Biochemist: The target is NAD(P)H-dependent oxidoreductase subunit E from Eubacteriales.

Its sequence, possibly a single domain, is: MKRLQVQVCACNKCIMMGAMEIMENIESLKKLKVQLRLQTQIDLIMDKKICGDLSDDAAPVVIINDEVIEQATPEIVMEKIVKLTQRK

The starting antibody Fv, numbered sequentially along its heavy (H:) and light (L:) chains, is: VH: EVQLQQSGAELVKPGASVKLSCKASGYTFTKRILHWVKQRPGRGLEWIGRIIPLNGAAKYNLKFKSKATLTVDKPSSTAYMQLSSLTSEDSAVYYCARGPSDGVLRLAYWGQGTTLTVSS VL: QAVVTQESALTTSPGETVTLTCRSSTGDDSYFYYLNWVQEKPRHLFTGLIGGTDDKVPGVPARFSGSLIGNKAALTITGAQTEDEAIYFCALLYNGQWVFGGGTKLTVL

Here is the predicted structure of the unmutated complex.
């Protein structure tokens, strides 16, 4: 069974720049994927420690597996998750 | 092609510090996490930690928290590991490794390793 | 936390099918999370083979496959070749840390 690890930075800067909206969109996708019986599970993690010494213009940060996404938006993150969870 | 080119072998005295390097090419350095792994003969592999090159955020195996310091230099696409207060237990081969390009978490790309010998 | 256990050594012959196993102390679902197989050849040549239990890295020969057998992850080499003589590590990502097994030395005679 495949799993995706999605880490959303929970520092104040990333929260102010939209990290919670990204989180909410991922939770909605998880519900949709269950309804569609998809085989990939999504492990969603909020973590303050992935921001590091982040300039304001890099926020918010999302990490999908080992891929680092700066200036993340719900649209960018959701597109990558959907692409990675589709069956071949 | 993804390549991780590590620095050459080091021979150092106990109590000293050493800084090992890992130069990345064939991908955008800031878009992937780098891992560091220790190998001693007959002892298998130990994960030391990982660093997020975009911002320098490092996470360590608790065993190595007071031993290793991970940094990056973004302009040169190079990751560094400094090992402090060296002892014979630090004699090992050290690797940097990168996670997957797509779809699967894996240690897919490894550097060639750096042999560190701490003379006693 | 997690302990990853592998056979220390296995011997096979060219053309034979051999199966290496990997067991984690973390339980079934955690066990299958980010389990990887990595090959070490002489002169410290490490190559990732399989991620997510059964997903082959591109370019990995077809004779390698990953699966589950009971409560263990398995790496199967169907039609082993002399070049497959190597040390095979399984690894899992548990609580943000990679945990490696002790490695299985495969000898092909």
């Amino acid at each position: 069974m495949k799993r995706l690890q999605v880490q959303v930075c929970a520092c104040n800067k990333c929260i102010m720049m939209g990290a919670m909206e990204i989180m909410e969109n991922i939770e909605s996708l998880k519900k949709l994927k269950v309804q569609l019986r998809l085989q990939t599970q999504i492990d969603l993690i909020m973590d303050k420690k992935i921001c590091g010494d982040l300039s304001d213009d890099a926020a918010p940060v999302v990490i999908i597996n080992d891929e680092v996404i700066e200036q993340a938006t719900p649209e960018i993150v959701m597109e990558k998750i959907v692409k990675l969870t589709q069956r071949k | 092609e993804v390549q991780l080119q590590q620095s050459g072998a080091e021979l150092v005295k106990p109590g000293a510090s050493v800084k090992l390097s890992c130069k990345a090419s064939g991908y955008t350095f800031t878009k992937r996490i780098l891992h560091w792994v220790k190998q001693r003969p007959g002892r298998g592999l130990e994960w030391i930690g990982r660093i997020i090159p975009l911002n320098g955020a490092a996470k360590y195996n608790l065993k190595f928290k007071s031993k290793a310091t991970l940094t990056v230099d973004k302009p040169s696409s190079t990751a560094y590991m400094q090992l402090s207060s060296l002892t014979s237990e630090d004699s090992a081969v050290y690797y940097c490794a990168r996670g997957p390009s797509d779809g699967v978490l894996r240690l897919a790309y490894w550097g060639q390793g750096t042999t560190l010998t701490v003379s006693s | 936390q997690a302990v990853v256990t592998q056979e220390s050594a296995l011997t096979t012959s060219p053309g034979e099918t051999v199966t290496l196993t990997c067991r984690s102390s973390t339980g079934d679902d955690s066990y299958f999370y980010y389990l990887n197989w990595v090959q070490e050849k002489p002169r410290h040549l490490f190559t990732g083979l399989i991620g997510g239990t059964d997903d082959k890295v591109p370019g990995v020969p077809a004779r390698f496959s990953g699966s589950l057998i009971g409560n263990k992850a398995a790496l199967t080499i169907t039609g082993a070749q002399t070049e497959d003589e190597a040390i095979y590590f399984c690894a899992l990502l548990y609580n943000g840390q990679w945990v490696f097994g002790g490695g299985t030395k495969l000898t092909v005679l």

Every structure and binding verdict here comes from computation rather than experiment.

For the first round, tell me plainly whether H:N55Q with H:D102L helps or harms binding.

Structural biologist: It harms predicted binding badly. H:Asn55 hydrogen-bonds to the backbone of target Ile50 and Cys51, while H:Asp102 only grazes target Leu84. Glutamine may be too long for those bonds, but the variant cannot be placed reliably, so the cause is uncertain. The starting design remains our template.

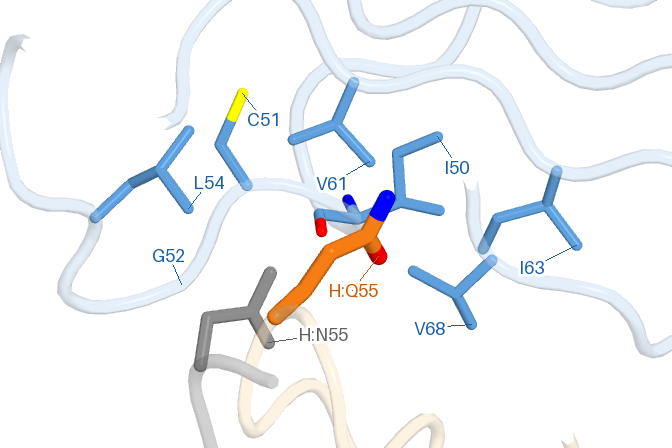
H:N55Q is overlaid on the template's pose, with the old side chain gray, the new one orange and target residues, including Ile50, Cys51 and Leu54, blue. Only one of the repeated predictions is pictured each time, with dashes for its possible hydrogen bonds; the text follows the consensus of the predictions, so the two can differ.

Biochemist: Is binding diminished in the variant with H:R32E and L:Y34G?

Structural biologist: Yes, greatly diminished in the prediction. H:Arg32 forms a salt bridge with target Glu67, which glutamate would probably repel. L:Tyr34 lies against target Arg3 and Gln5 and hydrogen-bonds to Asp43, and glycine has no side chain to do that. No dependable pose emerges, and either swap could be responsible.

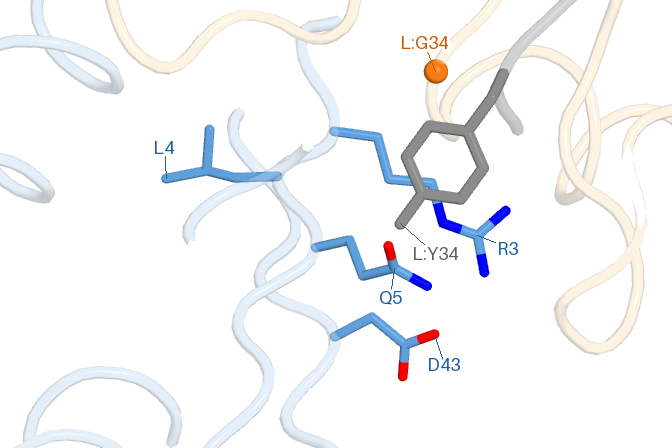
L:Y34G is shown with target Arg3, Leu4, Gln5 and Asp43.

Biochemist: Is the effect of H:G103L plus L:D55E on affinity positive, negative or null?

Structural biologist: Strongly negative, as computed. H:Gly103 brushes target Asn65 and Leu84, and L:Asp55 pairs with target Lys2. Leucine might crowd the heavy chain's third loop, or glutamate's extra length might misplace the charge, but the modelled complex is too uncertain to tell.

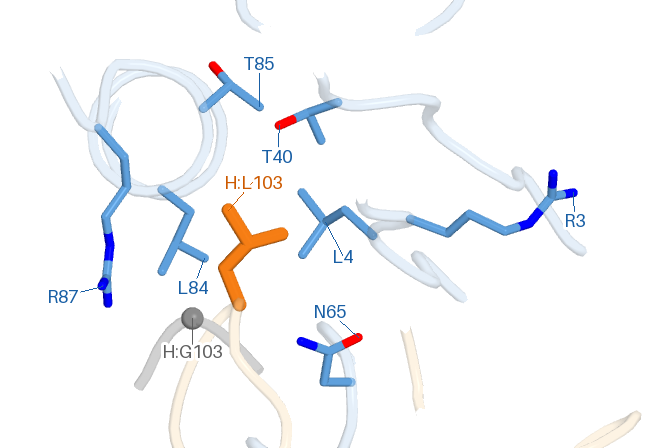
H:G103L is shown with target residues including Asn65, Leu84 and Arg87.

Biochemist: Do H:I33L and H:N55S together help or harm?

Structural biologist: They help predicted binding greatly, and this becomes the template. Like isoleucine, H:Leu33 rests against target Ile63 and Asp66 and shares a backbone hydrogen bond with Asp66. H:Ser55 keeps the bonds to the backbone of target Ile50 and Asp53 but drops the one to Cys51. Elsewhere, H:Ile52 loses its packing against target Val68, as does L:Asp55 against target Lys2. A subtly better fit is possible, though the contacts don't explain the gain or single out either swap.

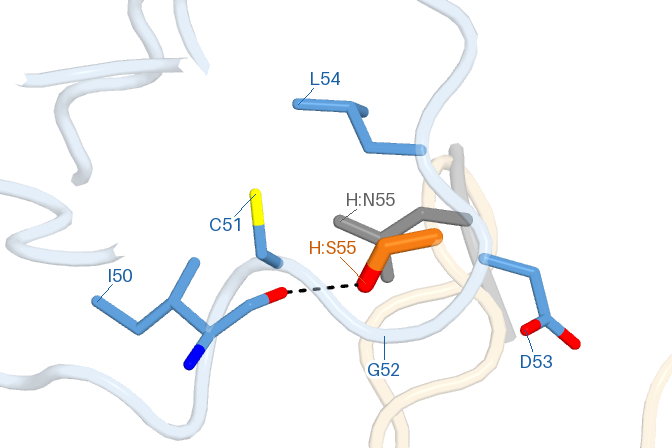
H:N55S is shown with the target stretch from Ile50 to Leu54.

Biochemist: Does adding H:T30V and H:G103T diminish binding?

Structural biologist: Yes, modelled binding falls sharply. Before and after, H:30 only skims target Val68 and H:103 target Asn65. Some packing is gained elsewhere, but H:Ser55 loses its backbone bond with target Asp53, so the harm may be indirect.

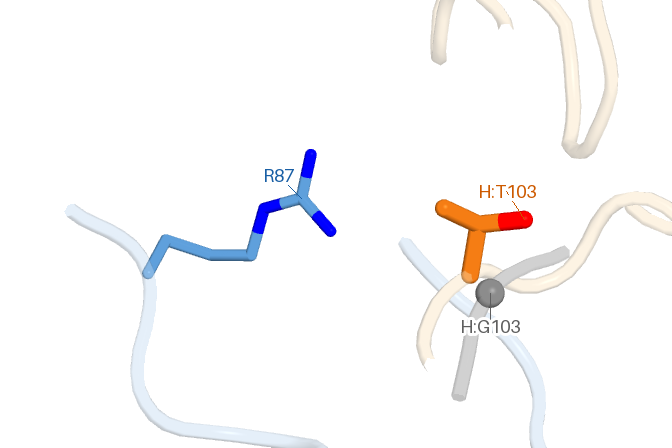
H:G103T is shown with target Arg87.

Biochemist: Is H:L33H with H:A57W positive, negative or null?

Structural biologist: Negative for predicted affinity, by a wide margin. H:Leu33 sits against target Ile63 and Asp66, and H:Ala57 against target Ile50. Polar histidine and bulky tryptophan may each fit poorly beside those isoleucines, though there is no trustworthy pose to confirm it.

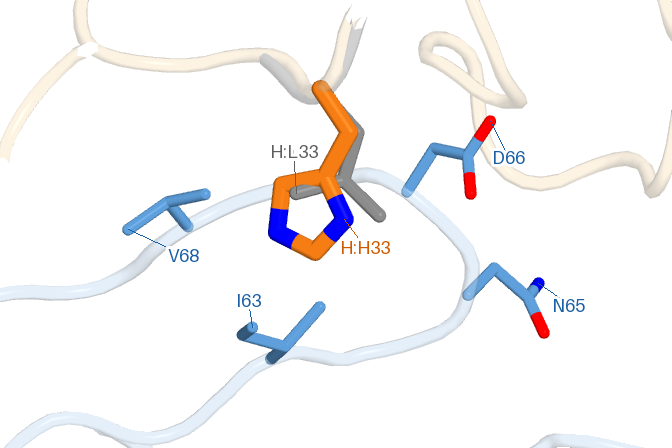
H:L33H is overlaid on the template's pose beside target Ile63, Asn65, Asp66 and Val68.

Biochemist: Tell me whether H:L34I with H:R106M helps or harms.

Structural biologist: Neither, really: expected binding is about the same, so the template stays. Neither residue at H:34 touches the target steadily. H:Arg106 lies against target Asn65 and forms a salt bridge with Asp66, and methionine gives up both. That bridge seems dispensable, unless something compensates, such as the new contact between H:Leu54 and target Val61.

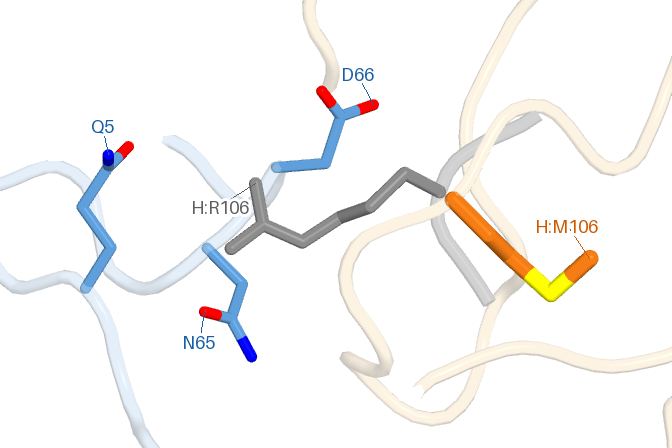
H:R106M is shown with target Gln5, Asn65 and Asp66.

Biochemist: Is binding diminished with H:S101T and L:Y33R?

Structural biologist: Yes, it is predicted to weaken. H:101 loses a faint contact with target Glu67. L:Tyr33 leans on target Met1 and Arg3; arginine loses Met1 and gains a salt bridge with target Asp43, but brings its positive charge close to Arg3. That repulsion may outweigh the new bridge.

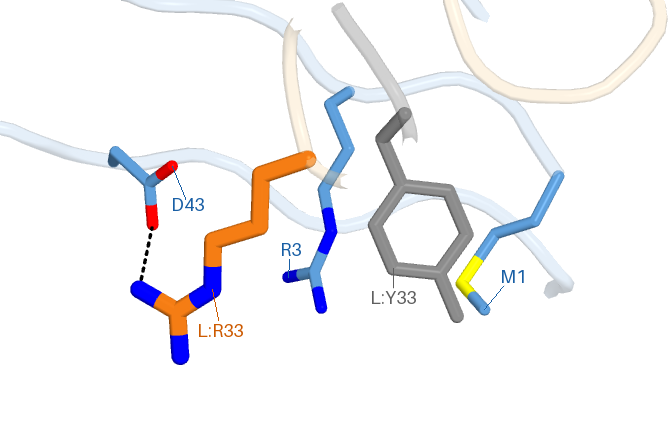
L:Y33R is shown with target Met1, Arg3 and Asp43.

Biochemist: Which way does affinity move with H:D102Y and L:S30G, if at all?

Structural biologist: Steeply down, by the computation. In this template, H:Asp102 makes a salt bridge and a backbone hydrogen bond with target Arg87, whereas tyrosine finds no lasting partner. L:30 grazes target Arg3 either way. The lost charge pair is the likelier cause, although glycine could also loosen the light-chain loop.

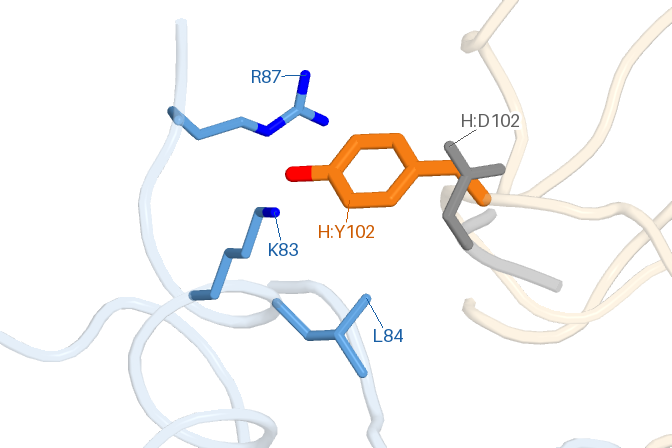
H:D102Y is shown with target Lys83, Leu84 and Arg87.

Biochemist: Does H:T30L with H:L54V help or harm?

Structural biologist: Neither, in the prediction, and the swaps are not kept. H:30 stays peripheral, brushing target Val68 and now Glu70. H:Val54 meets target Leu54, Val68 and Glu70 just as leucine does, so a smaller aliphatic side chain appears sufficient.

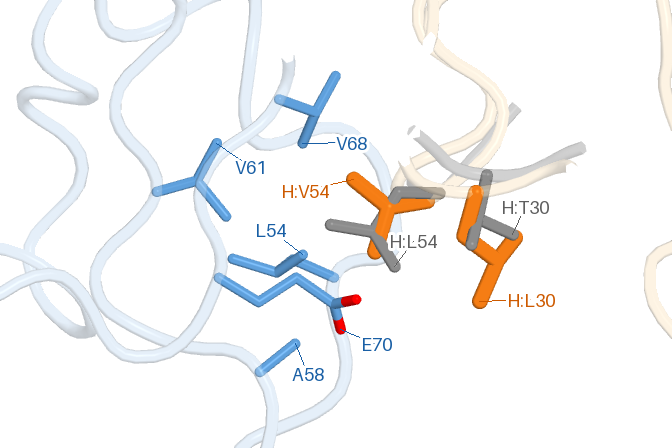
H:L54V and H:T30L are shown with target residues including Leu54, Val68 and Glu70.

Biochemist: Is binding diminished in the H:D102S and L:L93Y variant?

Structural biologist: Yes, computed binding is diminished. Serine loses the aspartate's links to target Arg87, while L:93 only skims target Gln5 as either residue. A small polar replacement loses these contacts just as tyrosine does, which suggests that charge matters at H:102.

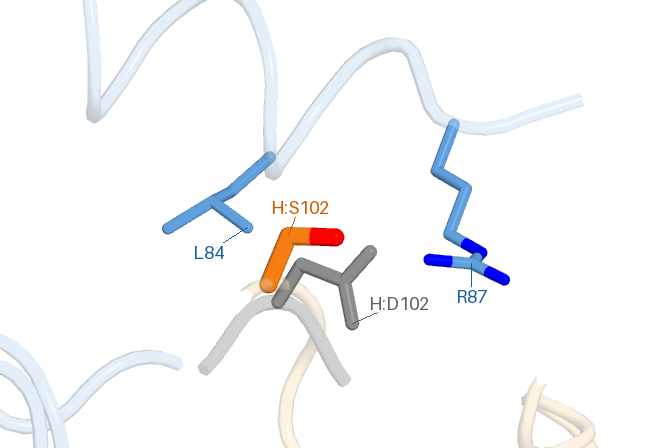
H:D102S is shown with target Leu84 and Arg87.

Biochemist: Is the effect of H:L54F plus H:R106H positive, negative or null?

Structural biologist: Heavily negative, as modelled. H:Phe54 gains target Ala58 and Val61 but loses Val68, and neighbouring H:Ser55 loses its backbone bond with target Asp53. H:His106 gives up arginine's contacts with target Asn65 and Asp66. The methionine variant loses those without evident cost, so I suspect the ring at H:54 displaces its loop, though neither swap is isolated.

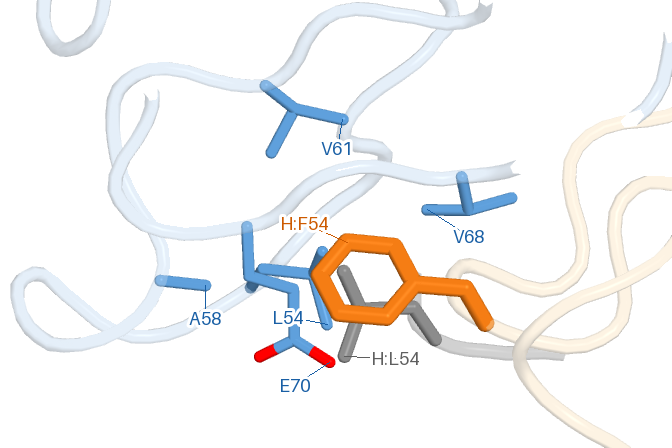
H:L54F is shown with target Leu54, Ala58, Val61, Val68 and Glu70.

Biochemist: Plainly, do H:I52P and L:Y34H help or harm?

Structural biologist: They harm predicted binding severely, leaving no credible pose. H:Ile52 nestles against target Ile50 and Ile63, and proline could shrink that contact and distort the backbone. At L:34, histidine is shorter than tyrosine and may not reach target Asp43 while covering Arg3 and Gln5.

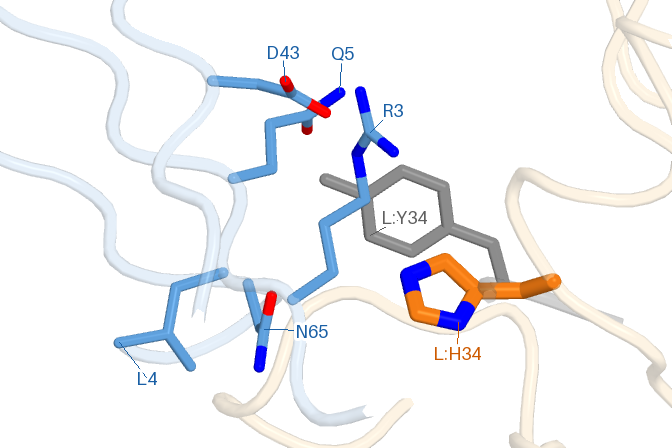
L:Y34H is overlaid on the template's pose near target Arg3, Gln5 and Asp43.

Biochemist: Is binding diminished with H:R32F and H:P100L?

Structural biologist: No, it is predicted to be enhanced, and this becomes the template. In the outgoing template, H:Arg32 rests on target Glu67 without its original salt bridge, and phenylalanine preserves that packing. H:Leu100 brushes Glu67, where proline has no steady contact. Elsewhere, H:His35 gains packing against target Asp66, H:Leu54 reaches target Val61, and the backbone of H:Asp102 bonds to Glu67. Removing proline may let the loop settle, but the credit belongs to the pair.

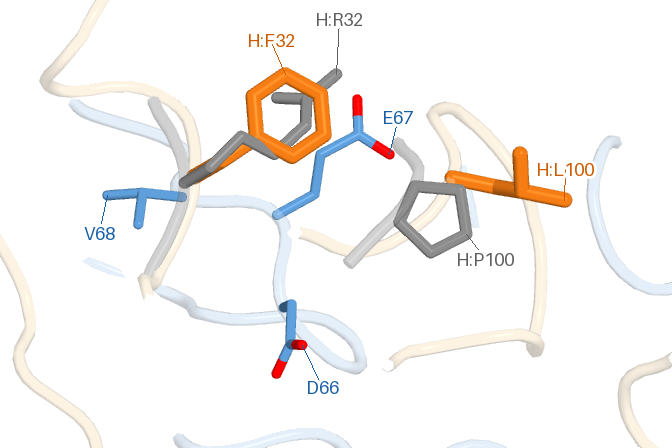
H:R32F and H:P100L are shown with target Asp66, Glu67 and Val68.

Biochemist: Is H:D102L with L:T53Y positive, negative or null for affinity?

Structural biologist: Negative, in the prediction. H:Asp102 now forms salt bridges with target Lys80 and Lys83, despite lying near the like-charged Glu67. Leucine makes backbone bonds to target Glu67 and Arg87 and touches Lys80 and Leu84, but that apparently cannot replace the bridges. L:53 hardly reaches target Met1 before or after.

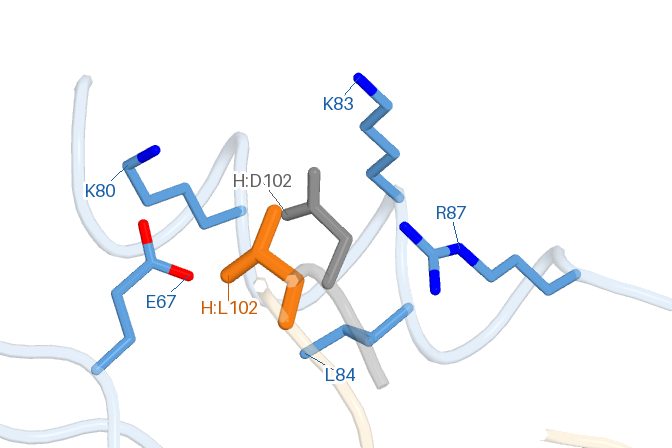
H:D102L is shown with target Glu67, Lys80, Lys83, Leu84 and Arg87.

Biochemist: Which design comes out best overall?

Structural biologist: The one carrying H:R32F, H:I33L, H:N55S and H:P100L. Its interface is modelled with confidence, and it is predicted to bind far better than the start.

Its sequence is: VH: EVQLQQSGAELVKPGASVKLSCKASGYTFTKFLLHWVKQRPGRGLEWIGRIIPLSGAAKYNLKFKSKATLTVDKPSSTAYMQLSSLTSEDSAVYYCARGLSDGVLRLAYWGQGTTLTVSS VL: QAVVTQESALTTSPGETVTLTCRSSTGDDSYFYYLNWVQEKPRHLFTGLIGGTDDKVPGVPARFSGSLIGNKAALTITGAQTEDEAIYFCALLYNGQWVFGGGTKLTVL

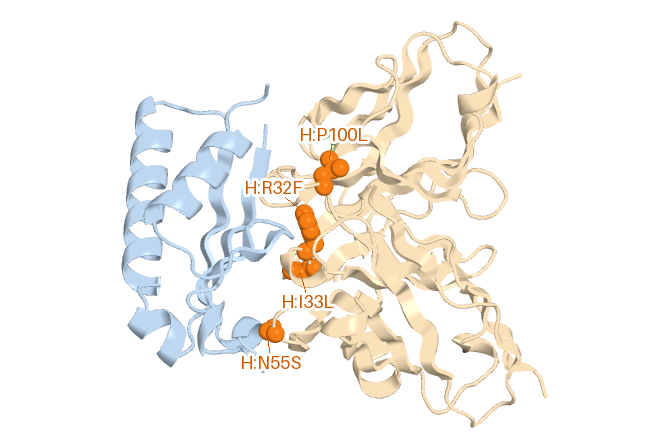
The final complex has the target in pale blue, the binder in pale orange and the side chains that differ from the start as orange spheres.

Biochemist: So what does this target want from a binder?

Structural biologist: The predictions favor backbone pairing of H:Lys31 and H:Leu33 with target Val68 and Asp66, supported by H:His35 on Asp66 and by H:Phe32, introduced alongside H:Leu100, on Glu67. They favor modest aliphatic side chains at H:33, H:52, H:54 and H:57 over the target's hydrophobic Ile50, Leu54, Val61, Ile63 and Val68, with a small polar serine at H:55 bonding to the target backbone. They also favor aspartate at H:102, facing the target's basic residues, and tyrosine at L:34, spanning target Arg3 to Gln5 and bonding to Asp43. H:Arg106 makes contacts but appears less essential.

They argue against bulky rings at H:54 or H:57, replacing H:Gly103, removing the charge at H:102, placing positive charge beside target Arg3, and disturbing the backbone bond to target Asp53. Since all the swaps come in pairs, each single-position preference remains an inference.